Designing a nanobody against Pseudomonas type II secretion system protein H

A surface of short strands and loops, with acidic and basic side chains mingled among nonpolar ones, poses an awkward chemical problem. Every polar group that a binder covers gives up water and needs a new partner, and a charge that attracts one residue may repel its neighbor. Type II secretion system protein H from Pseudomonas presented such a surface to a nanobody of 125 residues. All structures and binding outcomes here were computed, and none came from an assay.

The target sequence was: MMFALGVLSLLTHQGISAYSKFSDELYVGAVARELAQTLRGARNQAALRHQAVLVRPLEEDWGKGWRVVLEQDGERLQEHRLHRPLKIATTSYRVVRFSARGAPLGVGFVGTTLDICPRTTLDSRHQVVLSPSGRVSLRSDEGRRCAPD

The starting nanobody was: QVQLVESGGGVVQTGDSLMLSCTVSGHIPRKVSLGWFRQTPRKQREFVAAIVVRNGRTIYGNSVKGRFTVSRDNAKNMVYLRMNSLKPEDTAVYFCAVDTDGYYDGFPVGFYTYWGQGTQVTVSS

Predicted complex (target, then binder):
């Protein structure tokens, strides 16, 4: 009885840990796809409206979600709040800007990479890449990490 | 929780002066500028004035330059707008706001992260 219960407890712990990591990976991947589509949509909206558009983090934290606003008057075009907050780290800018022609704007290098990580491991296995040309790509490079809070 | 609360609004006559205050409470890791905006019911929100946190530089909208003065008190986490020589066209709801991003020329509304609820200023003829 005690030996069998000890083996079952060990196997259950390992199974719960593996399932949790798998579930986090699926969610992180879905969030990465949603963010990439948001960036593409924001670029298209900027070009269609002939107005600069921002994609900015909710509460200064990309891991809580984001919103799309017109730069000049702050009109909200879209808001997406994450029900399970993540860690999302950027390489360059805290806010993504698109010009009235749909080009990324910034000082110096205007591209950025957003690493999307579970809060538990901070390993980045999904990235949203904005090139200086405005192309938005999904990547699944390994070995990247989000910065700690 | 971040909270901005404006005060000092009211009804005044043309030529009067009025001072608005804004209390900024809560933790904001990076303040770049503190701004004042105003809005009438049928118009978009208009930039009034801002003060840059790093160096204290002040910037004013063309319609208020020379009449309005923005200032702040770091110790009390307050920002002020002194409005002199008020005109009926200054009638609006005045908003205090905090910019946390700093990558812009001008003061577009979309860059301001935190906003107050506004205080009404009415200037009668």
């Amino acid at each position: 009885m005690m030996f069998a219960l000890g083996v079952l407890s060990l196997l259950t712990h390992q199974g719960i840990s593996a399932y949790s990591k798998f579930s986090d990976e699926l969610y992180v991947g879905a969030v990465a796809r949603e963010l990439a589509q948001t960036l593409r949509g924001a670029r298209n909206q900027a070009a269609l409206r002939h107005q600069a558009v921002l994609v900015r983090p909710l509460e200064e934290d990309w891991g809580k979600g984001w919103r799309v606003v017109l730069e000049q008057d702050g009109e909200r075009l879209q808001e997406h709040r994450l029900h399970r907050p993540l860690k999302i780290a950027t390489t360059s800018y805290r806010v993504v800007r698109f010009s009235a022609r749909g080009a990324p704007l910034g000082v110096g290098f205007v591209g950025t990479t957003l690493d999307i990580c579970p809060r538990t491991t901070l390993d980045s296995r999904h990235q949203v890449v904005l090139s200086p040309s405005g192309r938005v790509s999904l990547r699944s490079d390994e070995g990247r990490r989000c910065a700690p809070d | 929780q971040v909270q901005l609360v404006e005060s000092g609004g009211g009804v005044v006559q043309t030529g009067d002066s009025l001072m608005l205050s804004c209390t900024v409470s809560g933790h904001i890791p990076r303040k770049v500028s503190l701004g004042w905006f105003r809005q009438t019911p049928r118009k978009q929100r208009e930039f009034v004035a801002a003060i840059v946190v790093r160096n204290g530089r002040t910037i004013y909208g063309n319609s208020v330059k020379g009449r309005f003065t923005v200032s702040r008190d770091n110790a009390k986490n307050m920002v002020y707008l002194r409005m002199n020589s008020l005109k009926p066209e200054d009638t609006a709801v005045y908003f205090c706001a905090v910019d946390t991003d700093g990558y812009y020329d001008g003061f577009p509304v979309g860059f301001y992260t935190y906003w107050g609820q506004g205080t009404q200023v009415t200037v009668s003829s």

Residues were numbered sequentially along each chain, without an antibody numbering scheme. Each mutant was made from, and compared with, the best design so far, called the baseline. The starting nanobody had no reliably modelled position on the target.

Where D101G was made in CDR3, predicted affinity slipped. The mutation removed a negative charge and loosened the backbone, but neither version could be placed with confidence, so no contact could explain the loss. The baseline stayed.

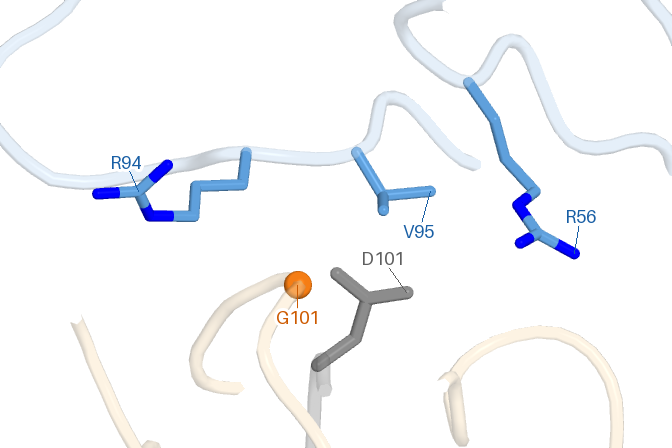
D101G with target residues Arg56, Arg94 and Val95, showing the old side chain in gray, the new residue in orange and the target in blue. Here and below, any dashes link polar atoms that lie close in one sampled model; some don't hold up in repeat predictions, and the text doesn't count them.

For Y103G, also in CDR3, the predicted verdict was a loss. Glycine gave up a large aromatic surface that might have been buried, although the binding geometry was again too uncertain to tell. Tyrosine was kept.

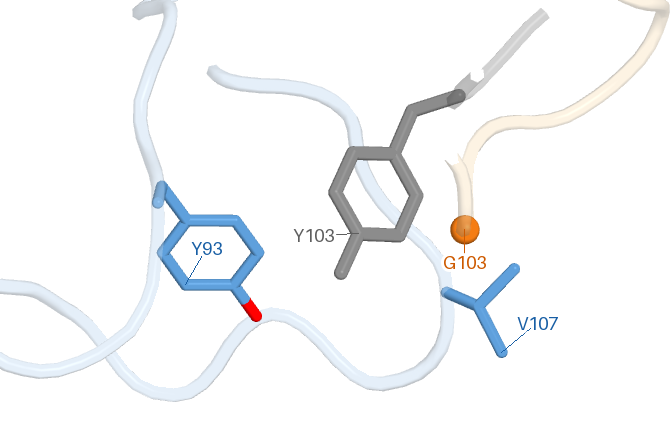
Y103G with target residues Tyr93 and Val107.

Once P29Y was made in CDR1, the binder was expected to grip more tightly than the baseline. A credible complex now emerged, with the backbone of Tyr29 hydrogen bonded to the target's Glu60. Proline has no amide hydrogen to donate, so removing it may have mattered more than adding the ring. This mutant became the baseline.

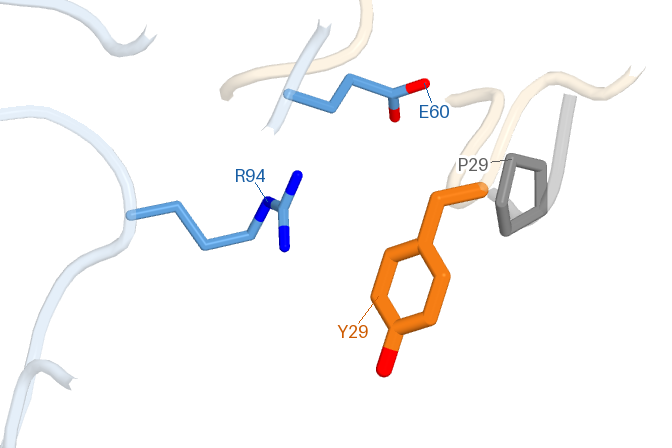
P29Y with target residues Glu60 and Arg94.

With P108G in CDR3, computed affinity climbed. Proline had rested against the target's Glu71 and Gln72, which glycine only grazed, but the binder's neighboring Val109 gained packing against Gln72. A more flexible backbone probably let the next residue settle against this target loop. The mutation was carried forward.

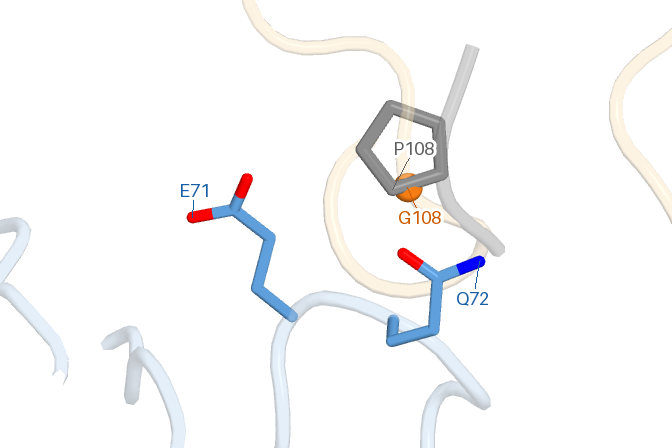
P108G with target residues Glu71 and Gln72.

The predicted verdict on T113D in CDR3 was a loss. Threonine's hydrogen bond to the target's Arg56 became a salt bridge, but the new carboxylate also sat near the target's negative Glu60. The binder's Gln44 and Val109 lost their packing on target residues Asp73 and Gly74, respectively. These costs apparently outweighed the ion pair in this setting, and the baseline stood.

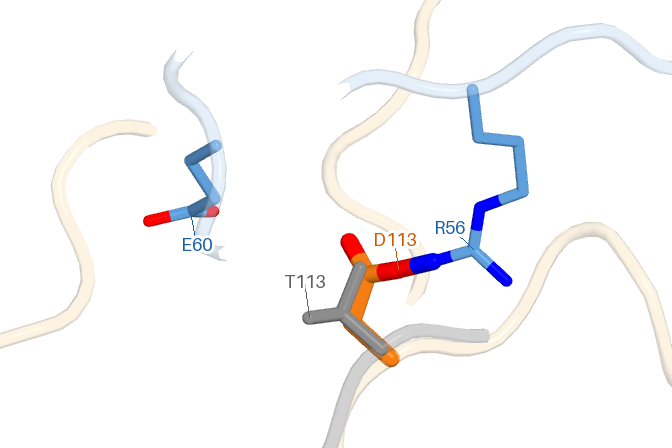
T113D with target residues Arg56 and Glu60.

Once V32I was made in CDR1, the modelled grip was about as tight as the baseline's. Neither side chain touched the target consistently, so the extra carbon had no evident interface role. The mutation was not adopted.

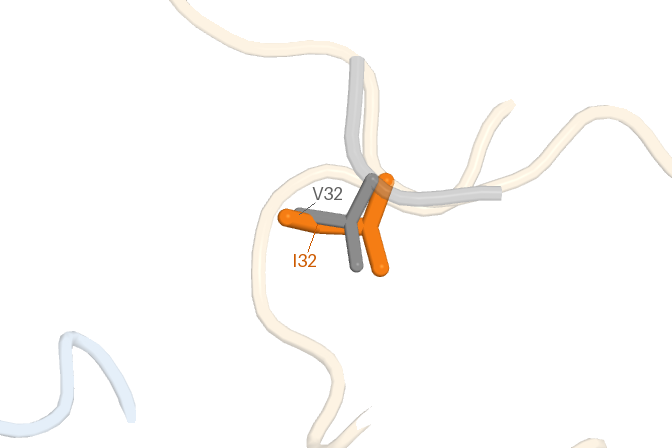
V32I, with no target residue near enough to be drawn.

Where Y112F was made in CDR3, predicted affinity was preserved. Both rings merely brushed the target's Arg56, suggesting that the hydroxyl contributed little in this design. The baseline kept its tyrosine.

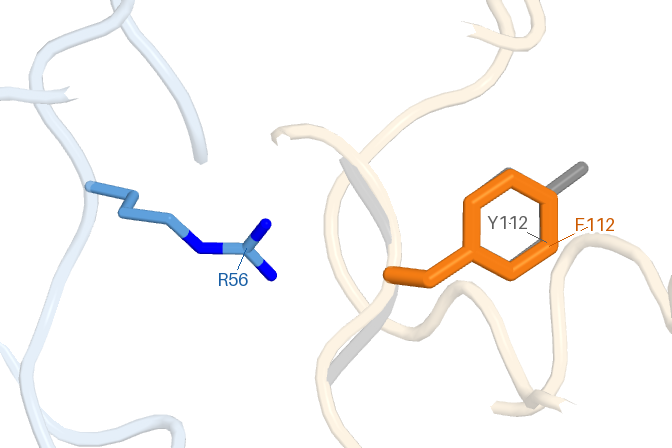
Y112F with target residue Arg56.

For G110N in CDR3, the computed verdict was a heavy loss. The backbone of Gly110 had hydrogen bonded to the target's Arg56 and to the backbone of its Glu71, whereas the mutant had no dependable placement. Such a close approach of two main chains probably left no room for a side chain. Glycine stayed.

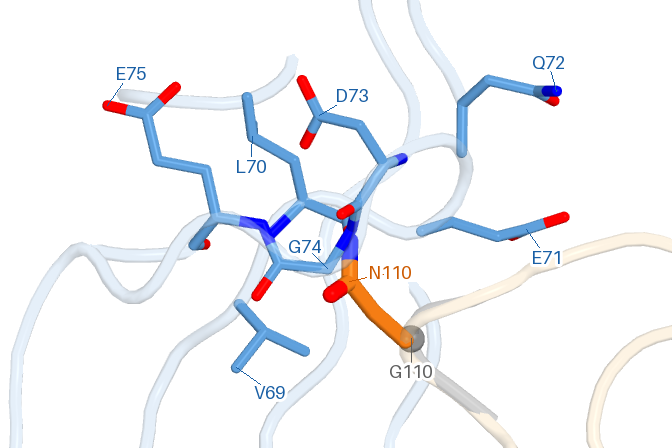
G110N laid onto the earlier design's pose, with the target stretch from Val69 to Glu75.

Once Y104E was made in CDR3, the binder was predicted to hold on more tightly. Tyrosine had only skimmed the target's Arg97 and Val107, and glutamate made no lasting contact, while the binder's Asp101 gained packing on the target's Pro57. The benefit seemed indirect, perhaps because a charged side chain was better suited to facing water and let the loop shift. This became the new baseline.

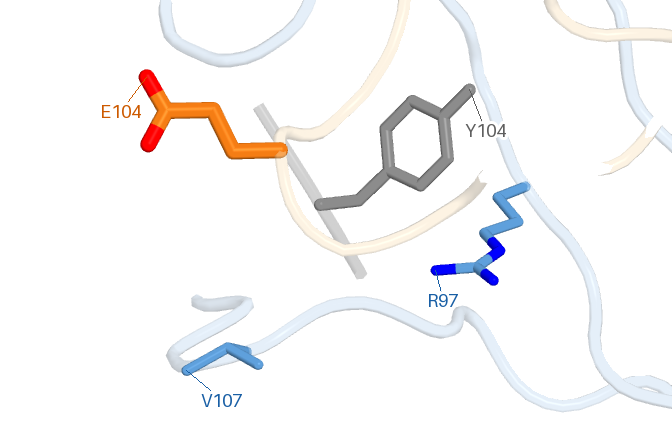
Y104E with target residues Arg97 and Val107.

With Y103F/G106I/G110L/Y112F, all in CDR3, predicted affinity fell steeply, and no reliable complex remained. In the baseline, Tyr103 had lain against the target's Tyr93, Val95 and Arg97 and hydrogen bonded to the Val95 backbone, a bond that a phenylalanine side chain cannot make. Binder residues Gly106 and Tyr112 had only glancing contacts, with target Arg97 and Arg56 respectively. Leucine at 110 was a plausible culprit, given the asparagine result, but the mutations could not be separated. All were discarded.

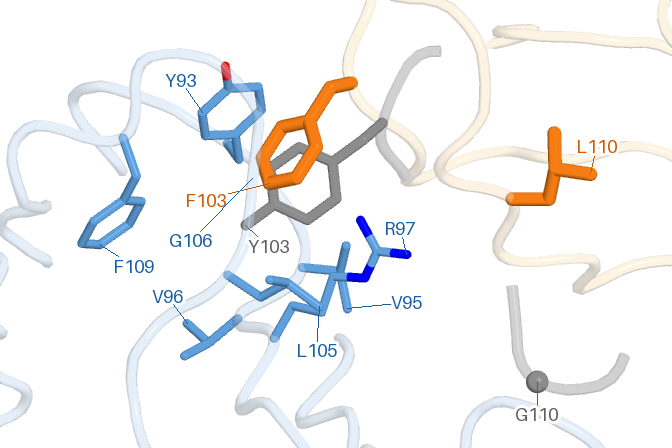
Y103F and G110L laid onto the earlier design's pose, with target residues including Tyr93, Val95 and Arg97.

The predicted verdict on R30K in CDR1 was neutral. Arginine had sat near the like charge of the target's Arg94, while lysine had no persistent contact. On the target's Glu60, packing by the binder's Thr113 replaced that by Thr100, and the binder's Asp101 lost both its salt bridge to target Arg56 and its packing on Pro57. Relief from repulsion may have balanced those losses. The baseline was unchanged.

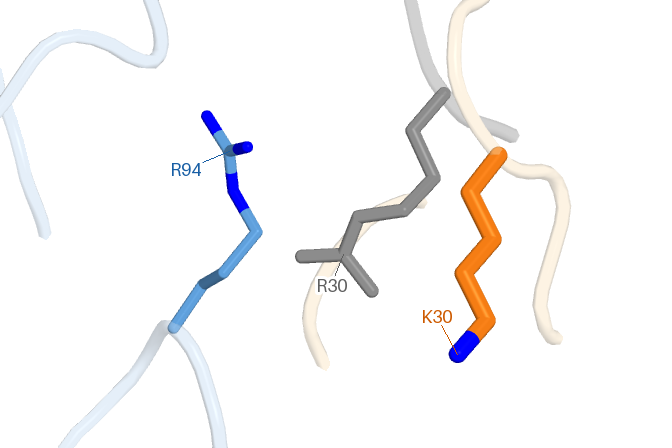
R30K with target residue Arg94.

Once V109P was made in CDR3, the expected grip was far looser. Valine had formed main-chain hydrogen bonds with the target's Glu71 and Gln72 and packed along Gln72, Asp73 and Gly74. Proline kept the packing on Gln72 and Asp73 but neither bond, probably because its ring removes the amide hydrogen and restricts the backbone. The binder's Asp101 also lost its main-chain bond to target Val95. Valine was retained.

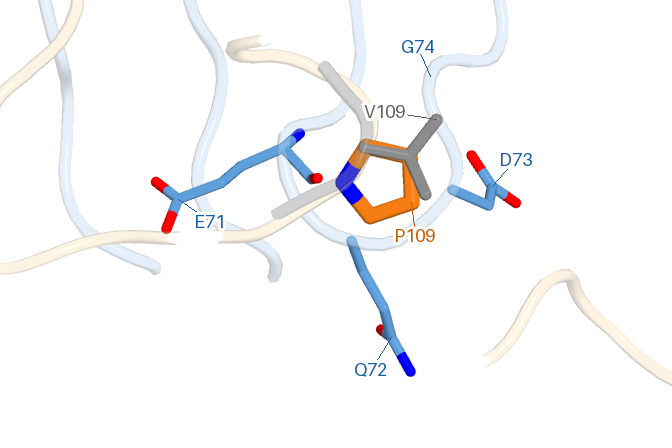
V109P with target residues Glu71, Gln72, Asp73 and Gly74.

Where G102R was made in CDR3, computed affinity dropped sharply. Glycine had scarcely met the target's Val95, whereas arginine bonded to the target's Ser92 backbone and packed on its Tyr93, and the binder's Tyr103 reached target Leu105. However, the binder's Asp101 lost its packing on target Pro57 and its main-chain bond to Val95. The bulky side chain appeared to buy new contacts by displacing more valuable ones, and it was dropped.

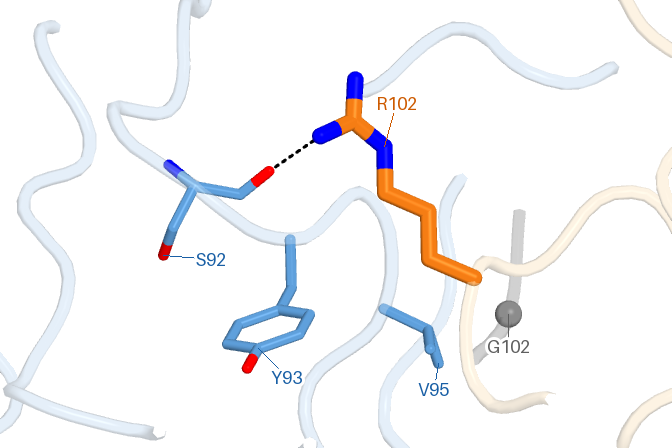
G102R with target residues Ser92, Tyr93 and Val95.

For I28D in CDR1, the predicted verdict was a large loss. Isoleucine had made only faint contact with the target's Glu60, and aspartate made none that lasted. Yet the binder's Asp101 lost its salt bridge to target Arg56, its packing on Pro57 and its main-chain bond to Val95. Isoleucine may have supported the binder's loops, or the new charge may have been repelled by Glu60, but the contacts did not settle this. The baseline held.

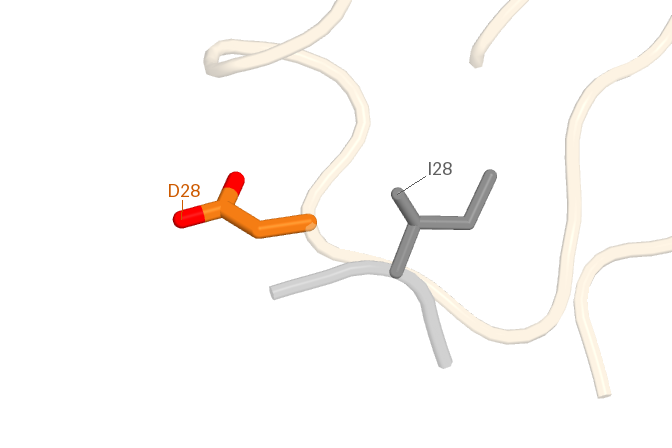
I28D, with the old binder laid onto the new pose and no target residue near enough to be drawn.

Once V109N was made, the binder was expected to grip much more loosely. Valine's bonds and packing along target residues Glu71 to Gly74 gave way to an uncertain placement. Asparagine, unlike proline, has an amide hydrogen, so that alone was not enough. Together, the two mutants suggested that this position needed valine's nonpolar branch and its preference for an extended backbone. Valine again stayed.

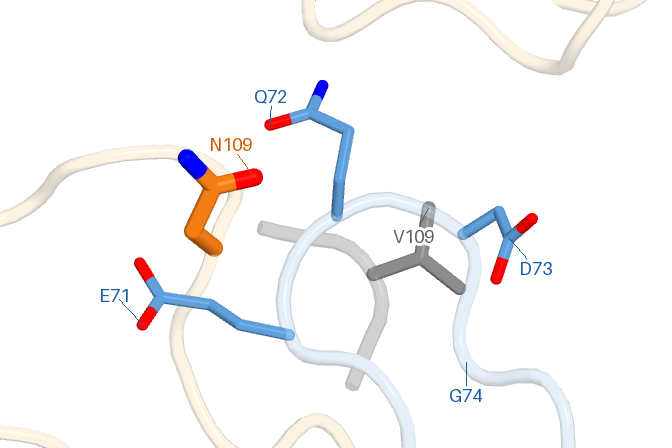
V109N laid onto the earlier design's pose, with target residues Glu71, Gln72, Asp73 and Gly74.

With Y103K, predicted affinity fell a long way. Lysine still packed on the target's Tyr93 but lost tyrosine's packing on Val95 and Arg97 and its bond to the Val95 backbone. The binder's Asp101 also let go of target Pro57 and the Val95 main chain. A thin, positive chain was probably a poor substitute for a broad ring beside an arginine, and the mutation was not kept.

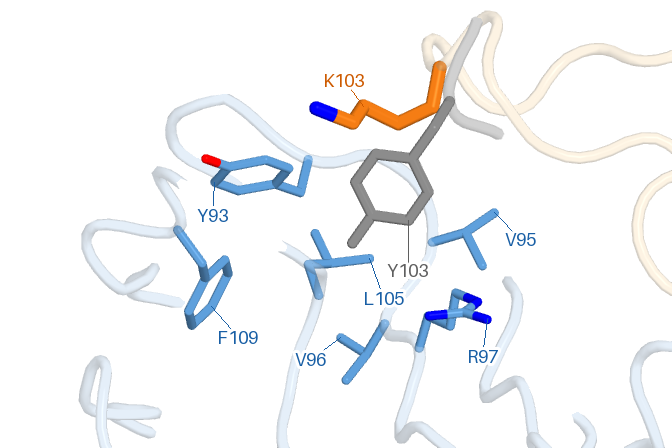
Y103K with target residues including Tyr93, Val95 and Arg97.

For Y29S/V32I/D101G/T113D, the predicted verdict was a gain. In CDR1, Tyr29 had by now only a marginal contact with the target's Glu60, whereas serine hydrogen bonded to its Arg94. Position 32 remained off the interface. In CDR3, Gly101 gave up aspartate's salt bridges to target Arg56 and Arg94 and its packing on Pro57, but kept the main-chain bond to Val95 and added one to Arg94. Asp113 replaced threonine's hydrogen bond to Arg56 with a salt bridge, again near Glu60. The binder's Thr100 also gained a hydrogen bond to Glu60, and its Tyr103 gained packing on target Leu105.

Individually, on earlier baselines, D101G and T113D had been predicted losses and V32I neutral. Perhaps Asp113 took over Arg56 while glycine let the main chains pair more closely, but no mutation could be given the credit alone. All four entered the baseline.

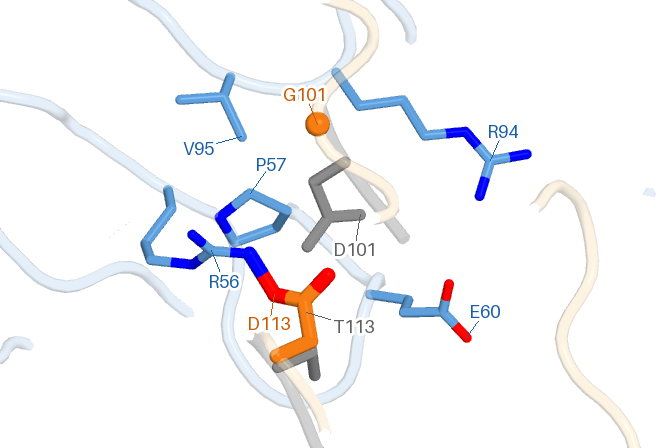
D101G and T113D with target residues Arg56, Pro57, Glu60, Arg94 and Val95.

Once Y112F was made on this baseline, the modelled grip loosened. Either ring still only brushed the target's Arg56. The binder's Tyr103 gained packing on target Gly106, but its Thr100 lost the hydrogen bond to Glu60. That bond had been absent when the same mutation was neutral, so the hydroxyl may have helped indirectly to hold the newer loop arrangement. Tyrosine stayed.

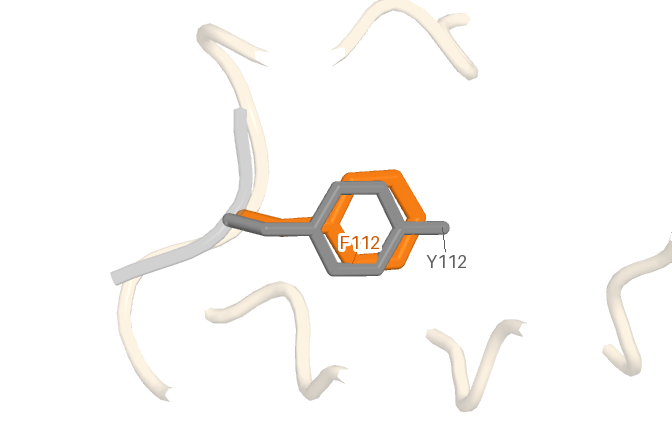
Y112F, with no target residue near enough to be drawn.

The best design overall therefore carried P29S/V32I/D101G/Y104E/P108G/T113D relative to the start. It was predicted to bind far better than the starting nanobody, with a confidently modelled interface.

Its sequence was: QVQLVESGGGVVQTGDSLMLSCTVSGHISRKISLGWFRQTPRKQREFVAAIVVRNGRTIYGNSVKGRFTVSRDNAKNMVYLRMNSLKPEDTAVYFCAVDTGGYEDGFGVGFYDYWGQGTQVTVSS

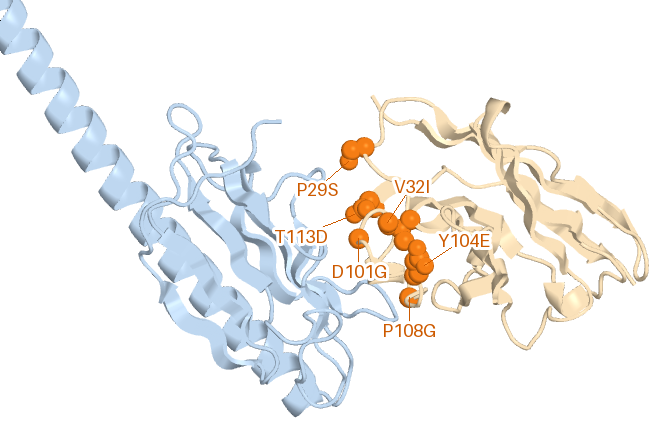
The whole final complex, with the target in pale blue, the binder in pale orange and side chains that differ from the start as orange spheres.

The predictions favored a binder whose CDR3 paired its backbone with two stretches of the target. Binder Gly101 bonded to target Arg94 and Val95, while binder Val109 and Gly110 bonded along target Glu71 and Gln72. These contacts were best served by a branched nonpolar side chain at 109, glycines at 102, 108 and 110, and, in the final setting, glycine at 101. Aromatic rings supplied much of the packing, with binder Tyr103 against target Tyr93, Val95, Arg97 and Leu105, and binder Phe111 against target Leu54, Glu71 and Arg97.

Around these, the favored design gave the target's charges polar partners: Asp105 for Arg97, Asp113 for Arg56, Ser29 for Arg94, Thr100 and Tyr114 for Glu60, and framework Gln44 for Asp73. Of these binder residues, Gln44, Thr100, Asp105 and Tyr114 were never varied, nor was Phe111, so their roles rested on modelled contacts alone. Away from direct contact, the models preferred isoleucine at 28, glutamate at 104 and, in the final design, tyrosine at 112. They argued against proline at 29, 108 or 109, asparagine at 109, added bulk at 102 or 110, loss of the ring at 103, and any new contact gained at the expense of the backbone pairing.